Nanobody substitutions at the surface of CheX

The surface we are looking at belongs to CheX, a bacterial chemotaxis protein. The nanobody covers exposed strands and neighbouring loops, where hydrophobic side chains lie among lysines and glutamates. All structures and binding effects here are computed estimates, which experiments would have to confirm.

The target sequence: MNQELVIDKTIVSEFINAVKKVLNITAGEDVKDQVSYLEKSAEIPGEISATIDIEGDLRGKVAVSFARDYARTITSKIIGCDESELSEEDVEEGMGEIVNQVTGKVRTDLWNYGYRFNISIPEIINAPISQIQTYEIIPVHIIVFKANKSMFAVQINVQEKNIL

The starting nanobody: QVQLQESGGGLVQAGGSLRLSCAASGSIPDKFLWTWYRQAPGKQREWVATMFADDDAKYASSVEGRFTLSRDNAKNTVYLQMNSLKPEDTAVYYCNLPQHGGSYWGQGTQVTVSS

Backbone model:
Amino acid sequence: MNQELVIDKTIVSEFINAVKKVLNITAGEDVKDQVSYLEKSAEIPGEISATIDIEGDLRGKVAVSFARDYARTITSKIIGCDESELSEEDVEEGMGEIVNQVTGKVRTDLWNYGYRFNISIPEIINAPISQIQTYEIIPVHIIVFKANKSMFAVQINVQEKNIL
Amino acid sequence: QVQLQESGGGLVQAGGSLRLSCAASGSIPDKFLWTWYRQAPGKQREWVATMFADDDAKYASSVEGRFTLSRDNAKNTVYLQMNSLKPEDTAVYYCNLPQHGGSYWGQGTQVTVSS
């Protein structure tokens, strides 16, 4: 019964691989997925979140949630400046850039498999991942990643449009 | 099916130490995030530290270097050693073990650090 509500594991794997690749390329961070939860009710670390909507052959919402200090560290590496030079707006833009690049990479990687979808402009929410609104009937995967000095979460609330 | 119980909170002067315990009863999943959170009055709940199943740990920057996680497998218990306590550490500390079908939470233990 619960497995009918879970998206194709290949699509989840593409999101996981995109997170790893994007953080490595943009910020030099090597991250590793640790645990997965299939329900949004899990309490997962994070103080600031970036969300993006997907519409098309895949539809739903993707969110990334960081501890605030980790968000600052990652943003400083993306921009190439000292953390003390960042405004809060800079950190929000860095968060948005990460979720945008992750979903963009998944779109590119799935193109050759026939998937066509659009992604929205990112939205930043000063809240943990548990407070991110999800589409009620679309499966929820929450994946926790370990980074060098922190941890973060990614929520994949996405399904294929042609699933009956 | 896991029940958690926190203990070890109390009143301590700044610079002092406390050790919090979180004891689990029942089955713990093979992969887990055994996590401490804290919540000060009027503030949002804040992540403190997480122990992974491989005994690695990660800490919030506000507590790194001062707080240390450890685990006793025989007692199914995680400990949070809190050293060099500051008034800013005053909060109710909650133990959490996320799992399929929801999270398991303890009742919380009060830590009060006086200046």
């Amino acid at each position: 019964m619960n497995q009918e509500l879970v998206i194709d594991k290949t699509i989840v794997s593409e999101f996981i691989n995109a997170v790893k690749k994007v953080l490595n390329i943009t910020a030099g961070e090597d991250v590793k997925d640790q645990v997965s939860y299939l329900e949004k009710s899990a309490e997962i670390p994070g103080e600031i979140s970036a969300t993006i909507d997907i519409e098309g052959d895949l539809r739903g919402k993707v969110a990334v949630s960081f501890a605030r200090d980790y968000a600052r560290t990652i943003t400083s590496k993306i921009i190439g400046c000292d953390e003390s030079e960042l405004s809060e707006e800079d950190v929000e833009e860095g968060m948005g850039e990460i979720v945008n690049q992750v979903t963009g990479k998944v779109r590119t990687d799935l193109w050759n498999y026939g998937y066509r979808f659009n992604i929205s402009i990112p939205e930043i929410i000063n809240a943990p991942i548990s407070q991110i609104q999800t589409y009620e009937i679309i499966p929820v995967h929450i994946i926790v990643f370990k980074a060098n000095k922190s941890m973060f979460a990614v929520q994949i609330n996405v399904q294929e449009k042609n699933i009956l | 099916q896991v029940q958690l119980q926190e203990s070890g909170g109390g009143l301590v002067q700044a610079g002092g130490s406390l050790r919090l315990s979180c004891a689990a009863s029942g089955s713990i999943p093979d992969k887990f995030l055994w996590t401490w959170y804290r919540q000060a009055p009027g503030k949002q709940r804040e992540w403190v530290a997480t122990m992974f199943a491989d005994d690695d740990a990660k800490y919030a920057s506000s507590v790194e270097g001062r707080f240390t996680l450890s685990r006793d497998n025989a007692k199914n218990t995680v400990y949070l050693q809190m050293n060099s306590l500051k008034p800013e550490d005053t909060a109710v500390y909650y133990c959490n073990l996320p799992q399929h079908g929801g999270s398991y939470w303890g009742q919380g233990t009060q830590v009060t650090v006086s200046s």

Numbering runs sequentially along each chain, without an antibody scheme. Each step is compared with the parent sequence, the best design up to that point.

We begin with the binder's phenylalanine 52 to tryptophan and asparagine 96 to glycine. Phe52, in CDR2, rests against the target's Gln34, Lys146 and Met151, while Asn96 in CDR3 only grazes Glu43. Once these substitutions are in, predicted affinity is lower. The variant has no reliable pose; the larger ring may crowd its site, or glycine may loosen CDR3.

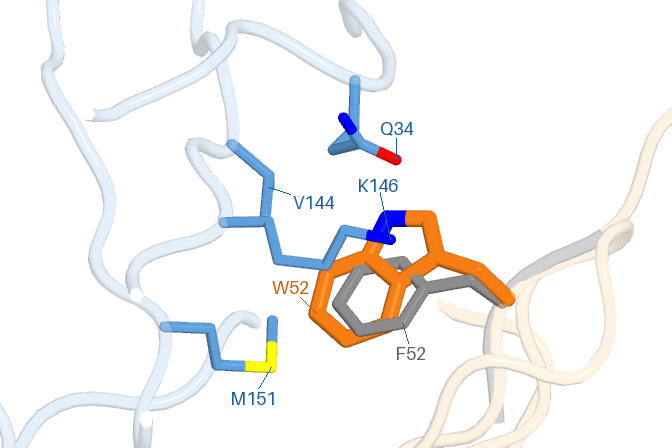
Phenylalanine 52 to tryptophan, overlaid on the parent's pose near Gln34, Lys146 and Met151, with the old side chain gray, the new one orange and the target blue. Only one of the repeated predictions is pictured each time, with dashes for its possible hydrogen bonds; the description keeps to bonds found in a majority of the models.

Next come phenylalanine 32 to leucine, in CDR1, and phenylalanine 52 to leucine. Phe32 merely brushes the target's Val35, whereas Phe52 covers Gln34, Lys146 and Met151. For binding, this pair is expected to be inferior to the parent sequence. No dependable placement emerges, perhaps because leucine lacks the ring's broad face.

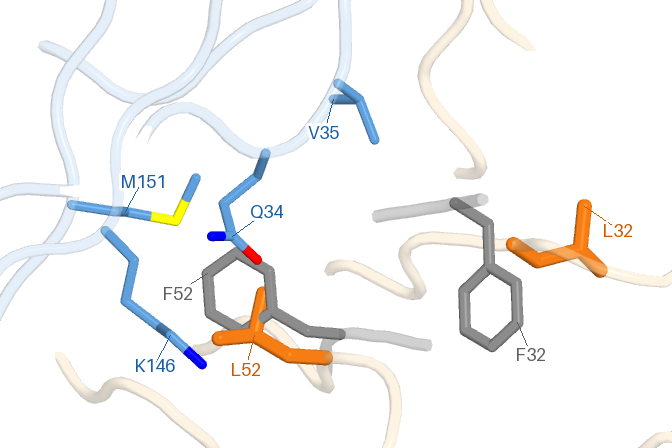
Phenylalanines 32 and 52 to leucine, overlaid on the parent's pose near Gln34, Val35, Lys146 and Met151.

Now we take threonine 50 to tyrosine and phenylalanine 52 to asparagine. Both original CDR2 residues touch the target's Met151. With these, the modelled hold on the target loosens. The pose is uncertain, and either added bulk or lost hydrophobic cover could be responsible.

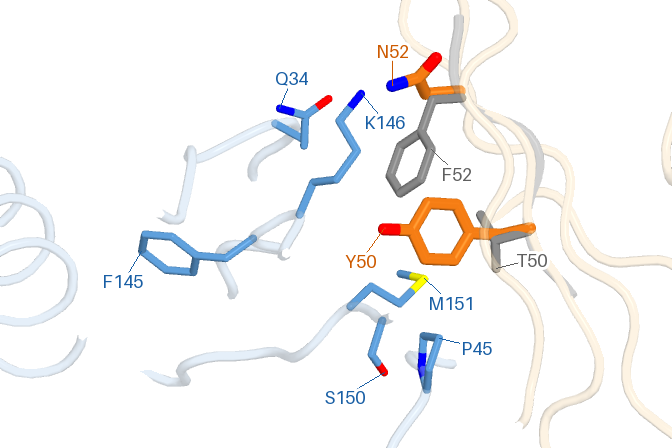
Threonine 50 to tyrosine and phenylalanine 52 to asparagine, overlaid on the parent's pose near Pro45, Lys146 and Met151.

Threonine 50 to tyrosine returns, with aspartate 56 to leucine. Thr50 sits against Met151, and Asp56 in CDR2 forms a salt bridge with the target's Lys146. Affinity is predicted to fall. The geometry is unresolved, but leucine cannot pair with a charge, and tyrosine may be too large.

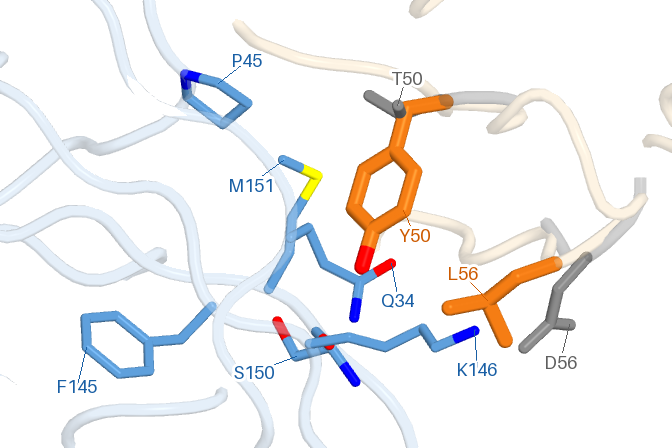
Threonine 50 to tyrosine and aspartate 56 to leucine, overlaid on the parent's pose near Lys146 and Met151.

The next step combines phenylalanine 32 to leucine with threonine 50 to aspartate, at the slight Val35 contact and the Met151 contact. As a binder, this variant is computed to fall below the parent sequence. It finds no convincing pose; burying an acid beside methionine would plausibly be costly.

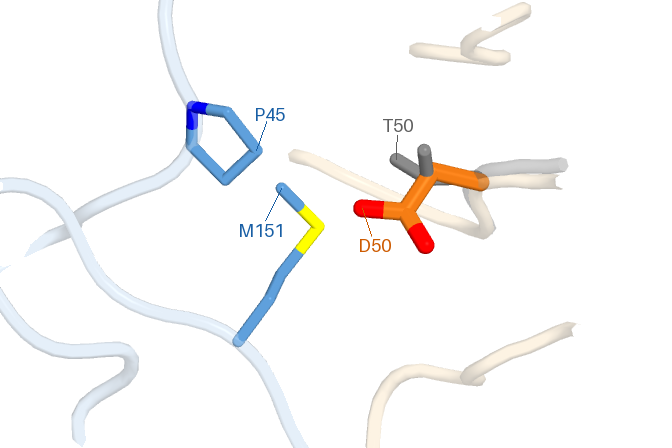
Threonine 50 to aspartate, overlaid on the parent's pose near Pro45 and Met151.

Consider threonine 50 to leucine with lysine 58 to tryptophan. Thr50 meets Met151, while Lys58 in CDR2 lies along the target's Lys146, Lys149 and Ser150 and hydrogen bonds to the backbone of Ala147 and Asn148. The predicted grip weakens. There is no trustworthy pose to inspect, though both replacements are bulkier and might not fit.

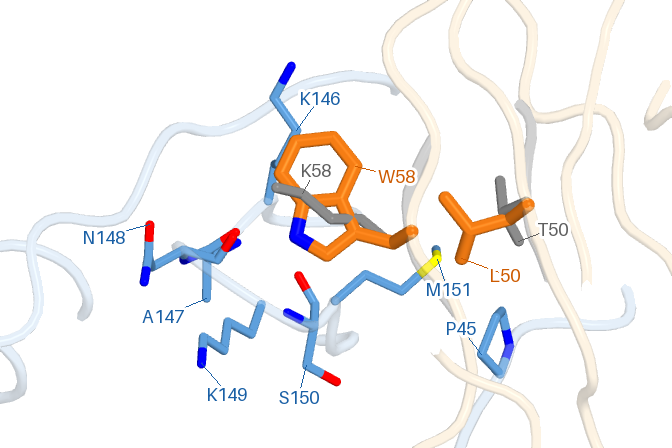
Threonine 50 to leucine and lysine 58 to tryptophan, overlaid on the parent's pose near Pro45 and Lys146 through Met151.

We turn to aspartate 56 to glutamate and glycine 101 to proline. Asp56 pairs with Lys146, and the backbone of Gly101 in CDR3 hydrogen bonds to the target's Glu39. With both in place, expected affinity drops. The placement is doubtful; glutamate may overreach, or proline, lacking an amide hydrogen, may disrupt the loop's bonding.

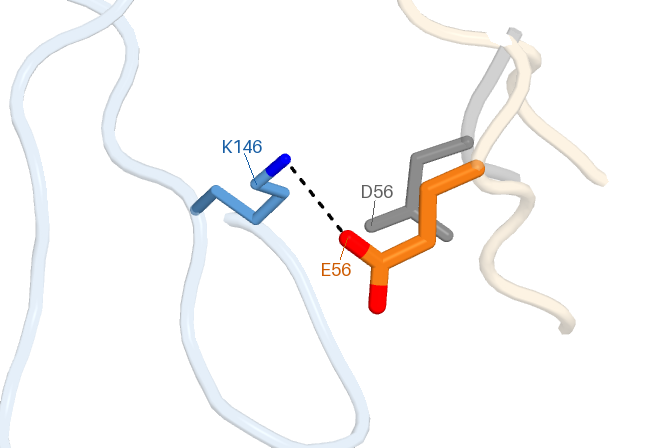
Aspartate 56 to glutamate, beside the target's Lys146.

Next are lysine 31 to arginine and proline 98 to valine. Lys31 in CDR1 skims the target's Gln34 and Val35, and Pro98 in CDR3 leans on its Tyr37 and Ile44. In predicted binding, this pair is superior to the parent sequence. Arg31 forms a salt bridge with the target's Asp33 and hydrogen bonds to the backbone of Asp33 and Gln34, while Val98 keeps only the Tyr37 contact. The binder's Leu33 shifts from Tyr37 and Met151 toward Gln34. Arginine's reach may explain the gain, but the substitutions are not separated here. Both are carried forward.

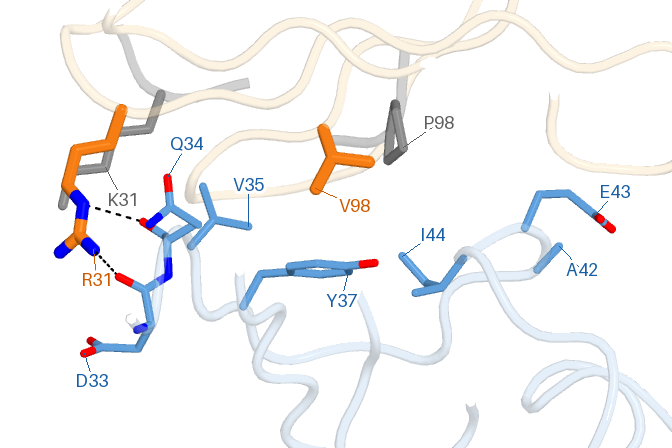
Lysine 31 to arginine and proline 98 to valine, with the target's Asp33, Gln34, Tyr37 and Ile44.

Now phenylalanine 52 to tryptophan joins glycine 102 to asparagine. Phe52 still covers Gln34, Lys146 and Met151, and Gly102 in CDR3 lightly touches the target's Tyr37 and Glu39. The modelled hold loosens greatly. No firm pose results, and crowding at either position is possible.

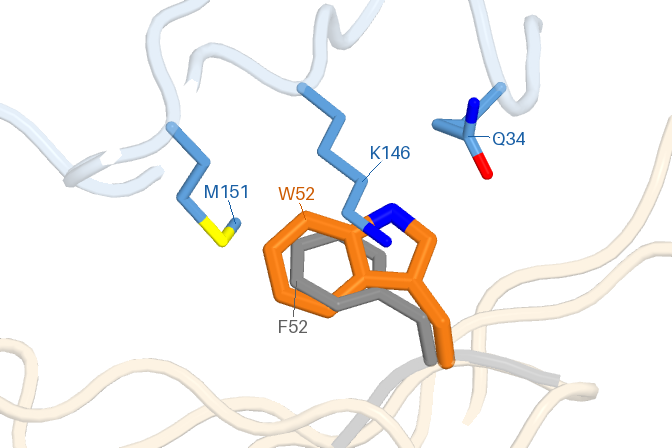
Phenylalanine 52 to tryptophan, near Gln34, Lys146 and Met151.

Here is a single substitution, aspartate 54 to alanine, at the other CDR2 acid that pairs with Lys146. Once it is in, predicted affinity is far lower. The complex cannot be placed with confidence, which suggests that this salt bridge helps anchor it.

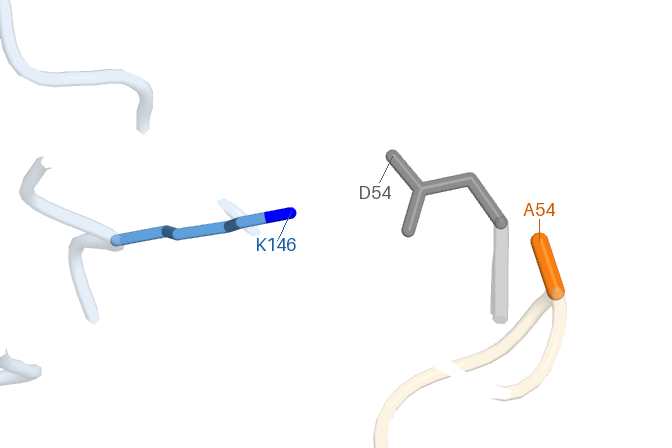
Aspartate 54 to alanine, beside Lys146.

At that same salt bridge, we try aspartate 54 to tyrosine. This binder is expected to be inferior to the parent sequence. Its pose is also unsettled. Neither a small nor a large neutral residue substitutes, so the charge probably matters.

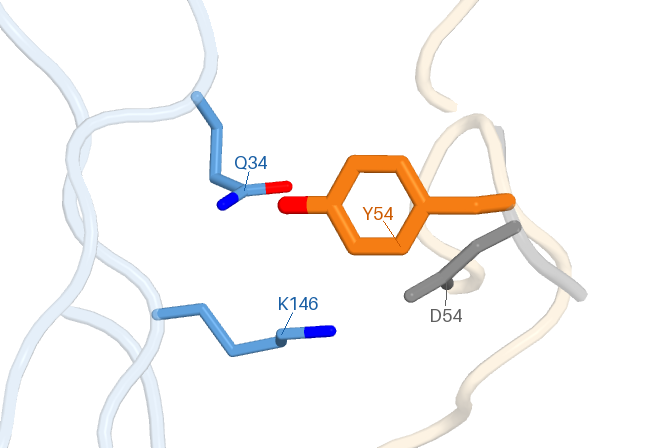
Aspartate 54 to tyrosine, overlaid on the parent's pose near Gln34 and Lys146.

Tyrosine 59 to histidine alters a CDR2 residue that hardly reaches the target's Lys149. The computed hold is essentially unchanged. His59 makes no lasting contact and neighbouring Lys58 stops resting on Asn148, apparently at little cost. We keep tyrosine.

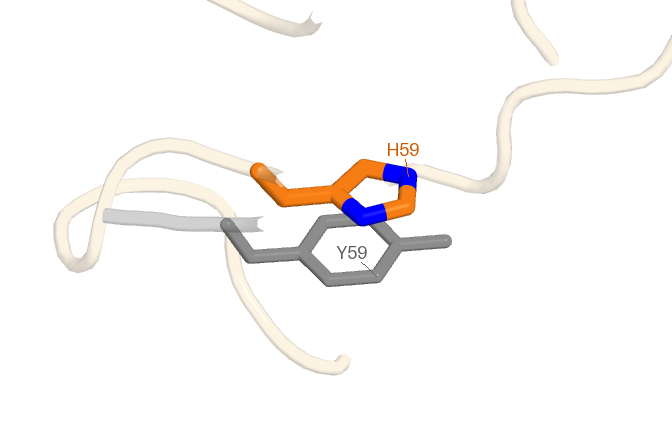
Tyrosine 59 to histidine, with no target residue close enough to draw.

Next is lysine 58 to arginine. In this parent, the lysine lies against Lys146 and Asn148 through Ser150, hydrogen bonding to the Asn148 backbone. With arginine, predicted affinity is higher. It reaches Met151 and bonds to the backbone of Ala147 and Ser150, although the binder's Ser61 loses a hydrogen bond to Asp69. The flat guanidinium group likely covers this loop better, and Arg58 is carried forward.

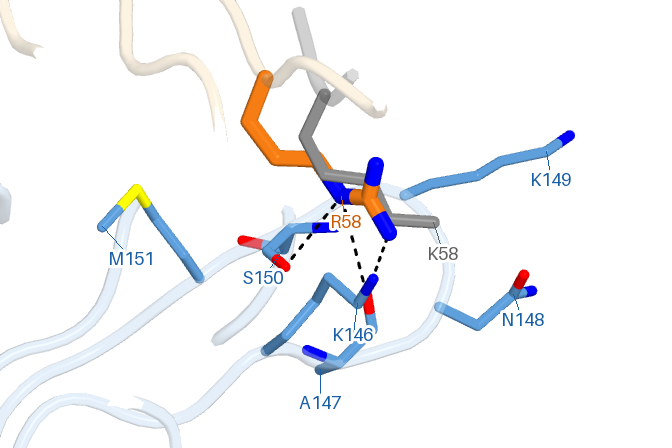
Lysine 58 to arginine, against Lys146 through Met151.

Then come phenylalanine 32 to arginine and arginine 58 to phenylalanine. Phe32 grazes Val35, while Arg58 spans Lys146, Lys149, Ser150 and Met151 and makes those backbone bonds. In modelled binding, the pair is far superior to the parent sequence. Phe58 keeps the packing without the hydrogen bonds, and Arg32 has no stable target contact. The framework resettles: the binder's Tyr37, Gln44 and Trp47 gain packing on the target's Ile44, Ser130 and Gly46, respectively, while Trp47 leaves Met151 and Arg31 loses its salt bridge. A neutral ring plausibly suits the lysine stems and methionine without charge repulsion, though Arg32 could contribute indirectly. Both enter the parent sequence.

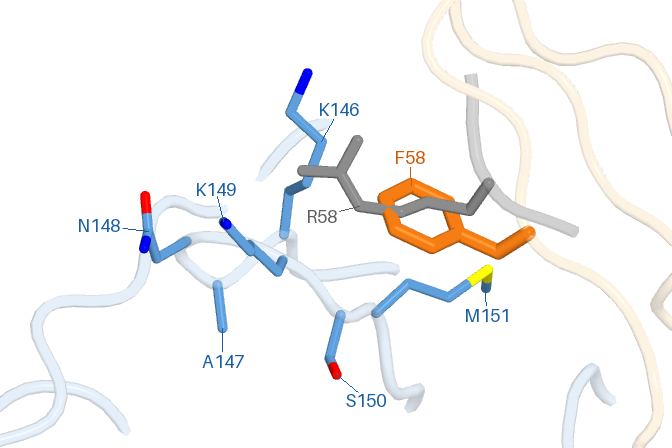
Arginine 58 to phenylalanine, against Lys146 through Met151.

Now we have alanine 53 to proline and glycine 102 to valine. Ala53 in CDR2 makes no persistent contact, and Gly102 brushes the target's Tyr37 and Leu38. The predicted grip stays about the same. Pro53 remains off the target and Val102 only skims Tyr37, so both seem peripheral, though the binder's Tyr37 loses a backbone bond to Ile44. Neither is kept.

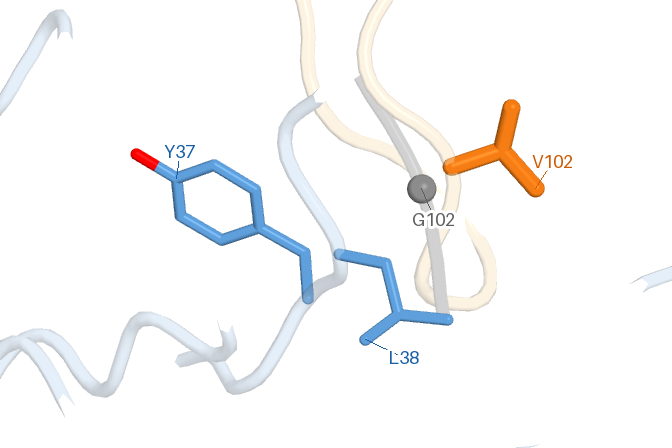
Glycine 102 to valine, near the target's Tyr37 and Leu38.

Aspartate 55 to glycine changes a CDR2 acid with no regular target partner. Expected affinity is about unchanged. Glycine makes no steady contact either, suggesting that an acid here matters only when it reaches a partner. The parent sequence stands.

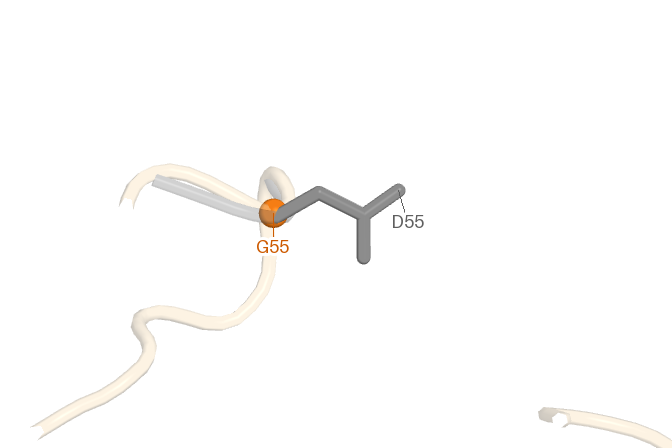
Aspartate 55 to glycine, with no target residue within drawing range.

Next we pair arginine 31 to serine with phenylalanine 58 to leucine. Arg31 now only brushes Gln34, while Phe58 covers Lys146, Lys149, Ser150 and Met151. This binder is predicted to be far inferior to the parent sequence. Ser31 bonds to the Gln34 backbone, but Leu58 misses Lys146, and the framework contacts with Ile44 and Ser130 disappear. Losing the ring is a likely cause, although serine's share is unknown.

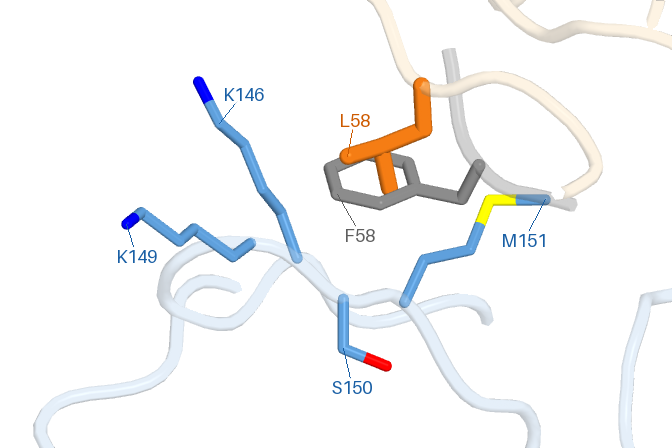
Phenylalanine 58 to leucine, near Lys146, Lys149, Ser150 and Met151.

Valine 98 to proline restores the starting residue where valine touches the target's Val35 and Tyr37. The modelled hold barely changes. Pro98 keeps Tyr37, while the binder's His100 and Gly101 lose hydrogen bonds to the backbone of Ser36 and Leu38. The contacts do not explain why this costs so little, but valine appears dispensable in this background. It stays in the parent sequence.

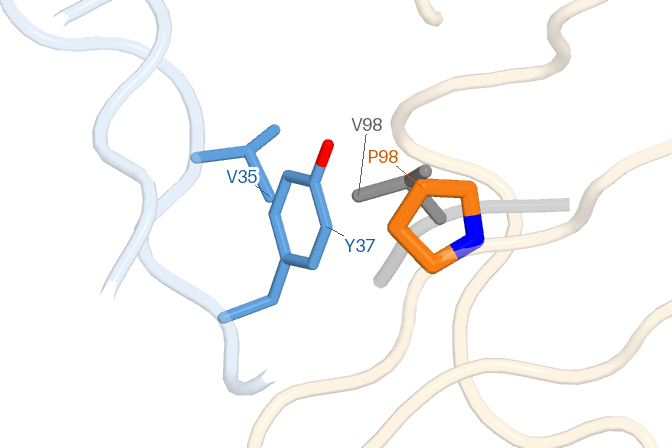
Valine 98 to proline, near the target's Val35 and Tyr37.

The best design therefore differs from the start by Arg31, Arg32, Phe58 and Val98. It has a confidently modelled interface and is predicted to bind far better.

Its sequence: QVQLQESGGGLVQAGGSLRLSCAASGSIPDRRLWTWYRQAPGKQREWVATMFADDDAFYASSVEGRFTLSRDNAKNTVYLQMNSLKPEDTAVYYCNLVQHGGSYWGQGTQVTVSS

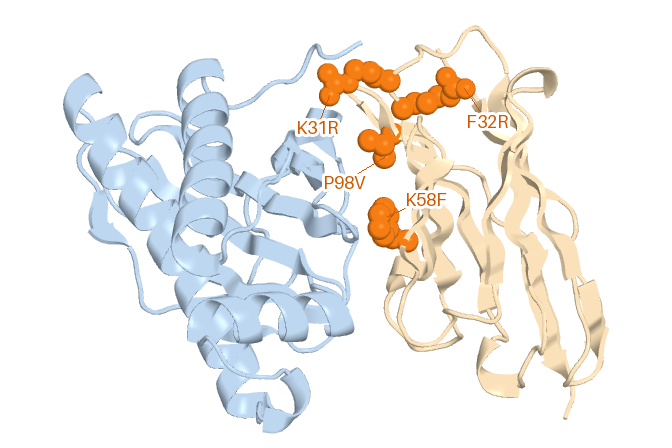
The final complex, with the target pale blue, the binder pale orange and the changed side chains as orange spheres.

So what does CheX want? The predictions favor a binder whose CDR2 surrounds the target's Lys146 and Met151, with aspartates at 54 and 56 for salt bridges, phenylalanines at 52 and 58 for broad packing, and a compact threonine at 50. The evidence is most direct for Asp54; positions 50, 52 and 56, and the phenylalanine at 58, are tested only in pairs.

Around that core, the models place the binder's Leu33 on Val35 and Val144, valine or proline 98 on the target's Tyr37, and the Gly101 backbone along the adjacent strand. The framework's Tyr37, Arg45, Trp47 and Trp105 cover the target from Glu39 to Glu47. Positions 53, 55 and 59 look tolerant. The predictions argue against neutralizing position 54 and, more tentatively, against bulk or charge at 50, replacing Phe52 or Asp56, leucine at 58 and proline at 101.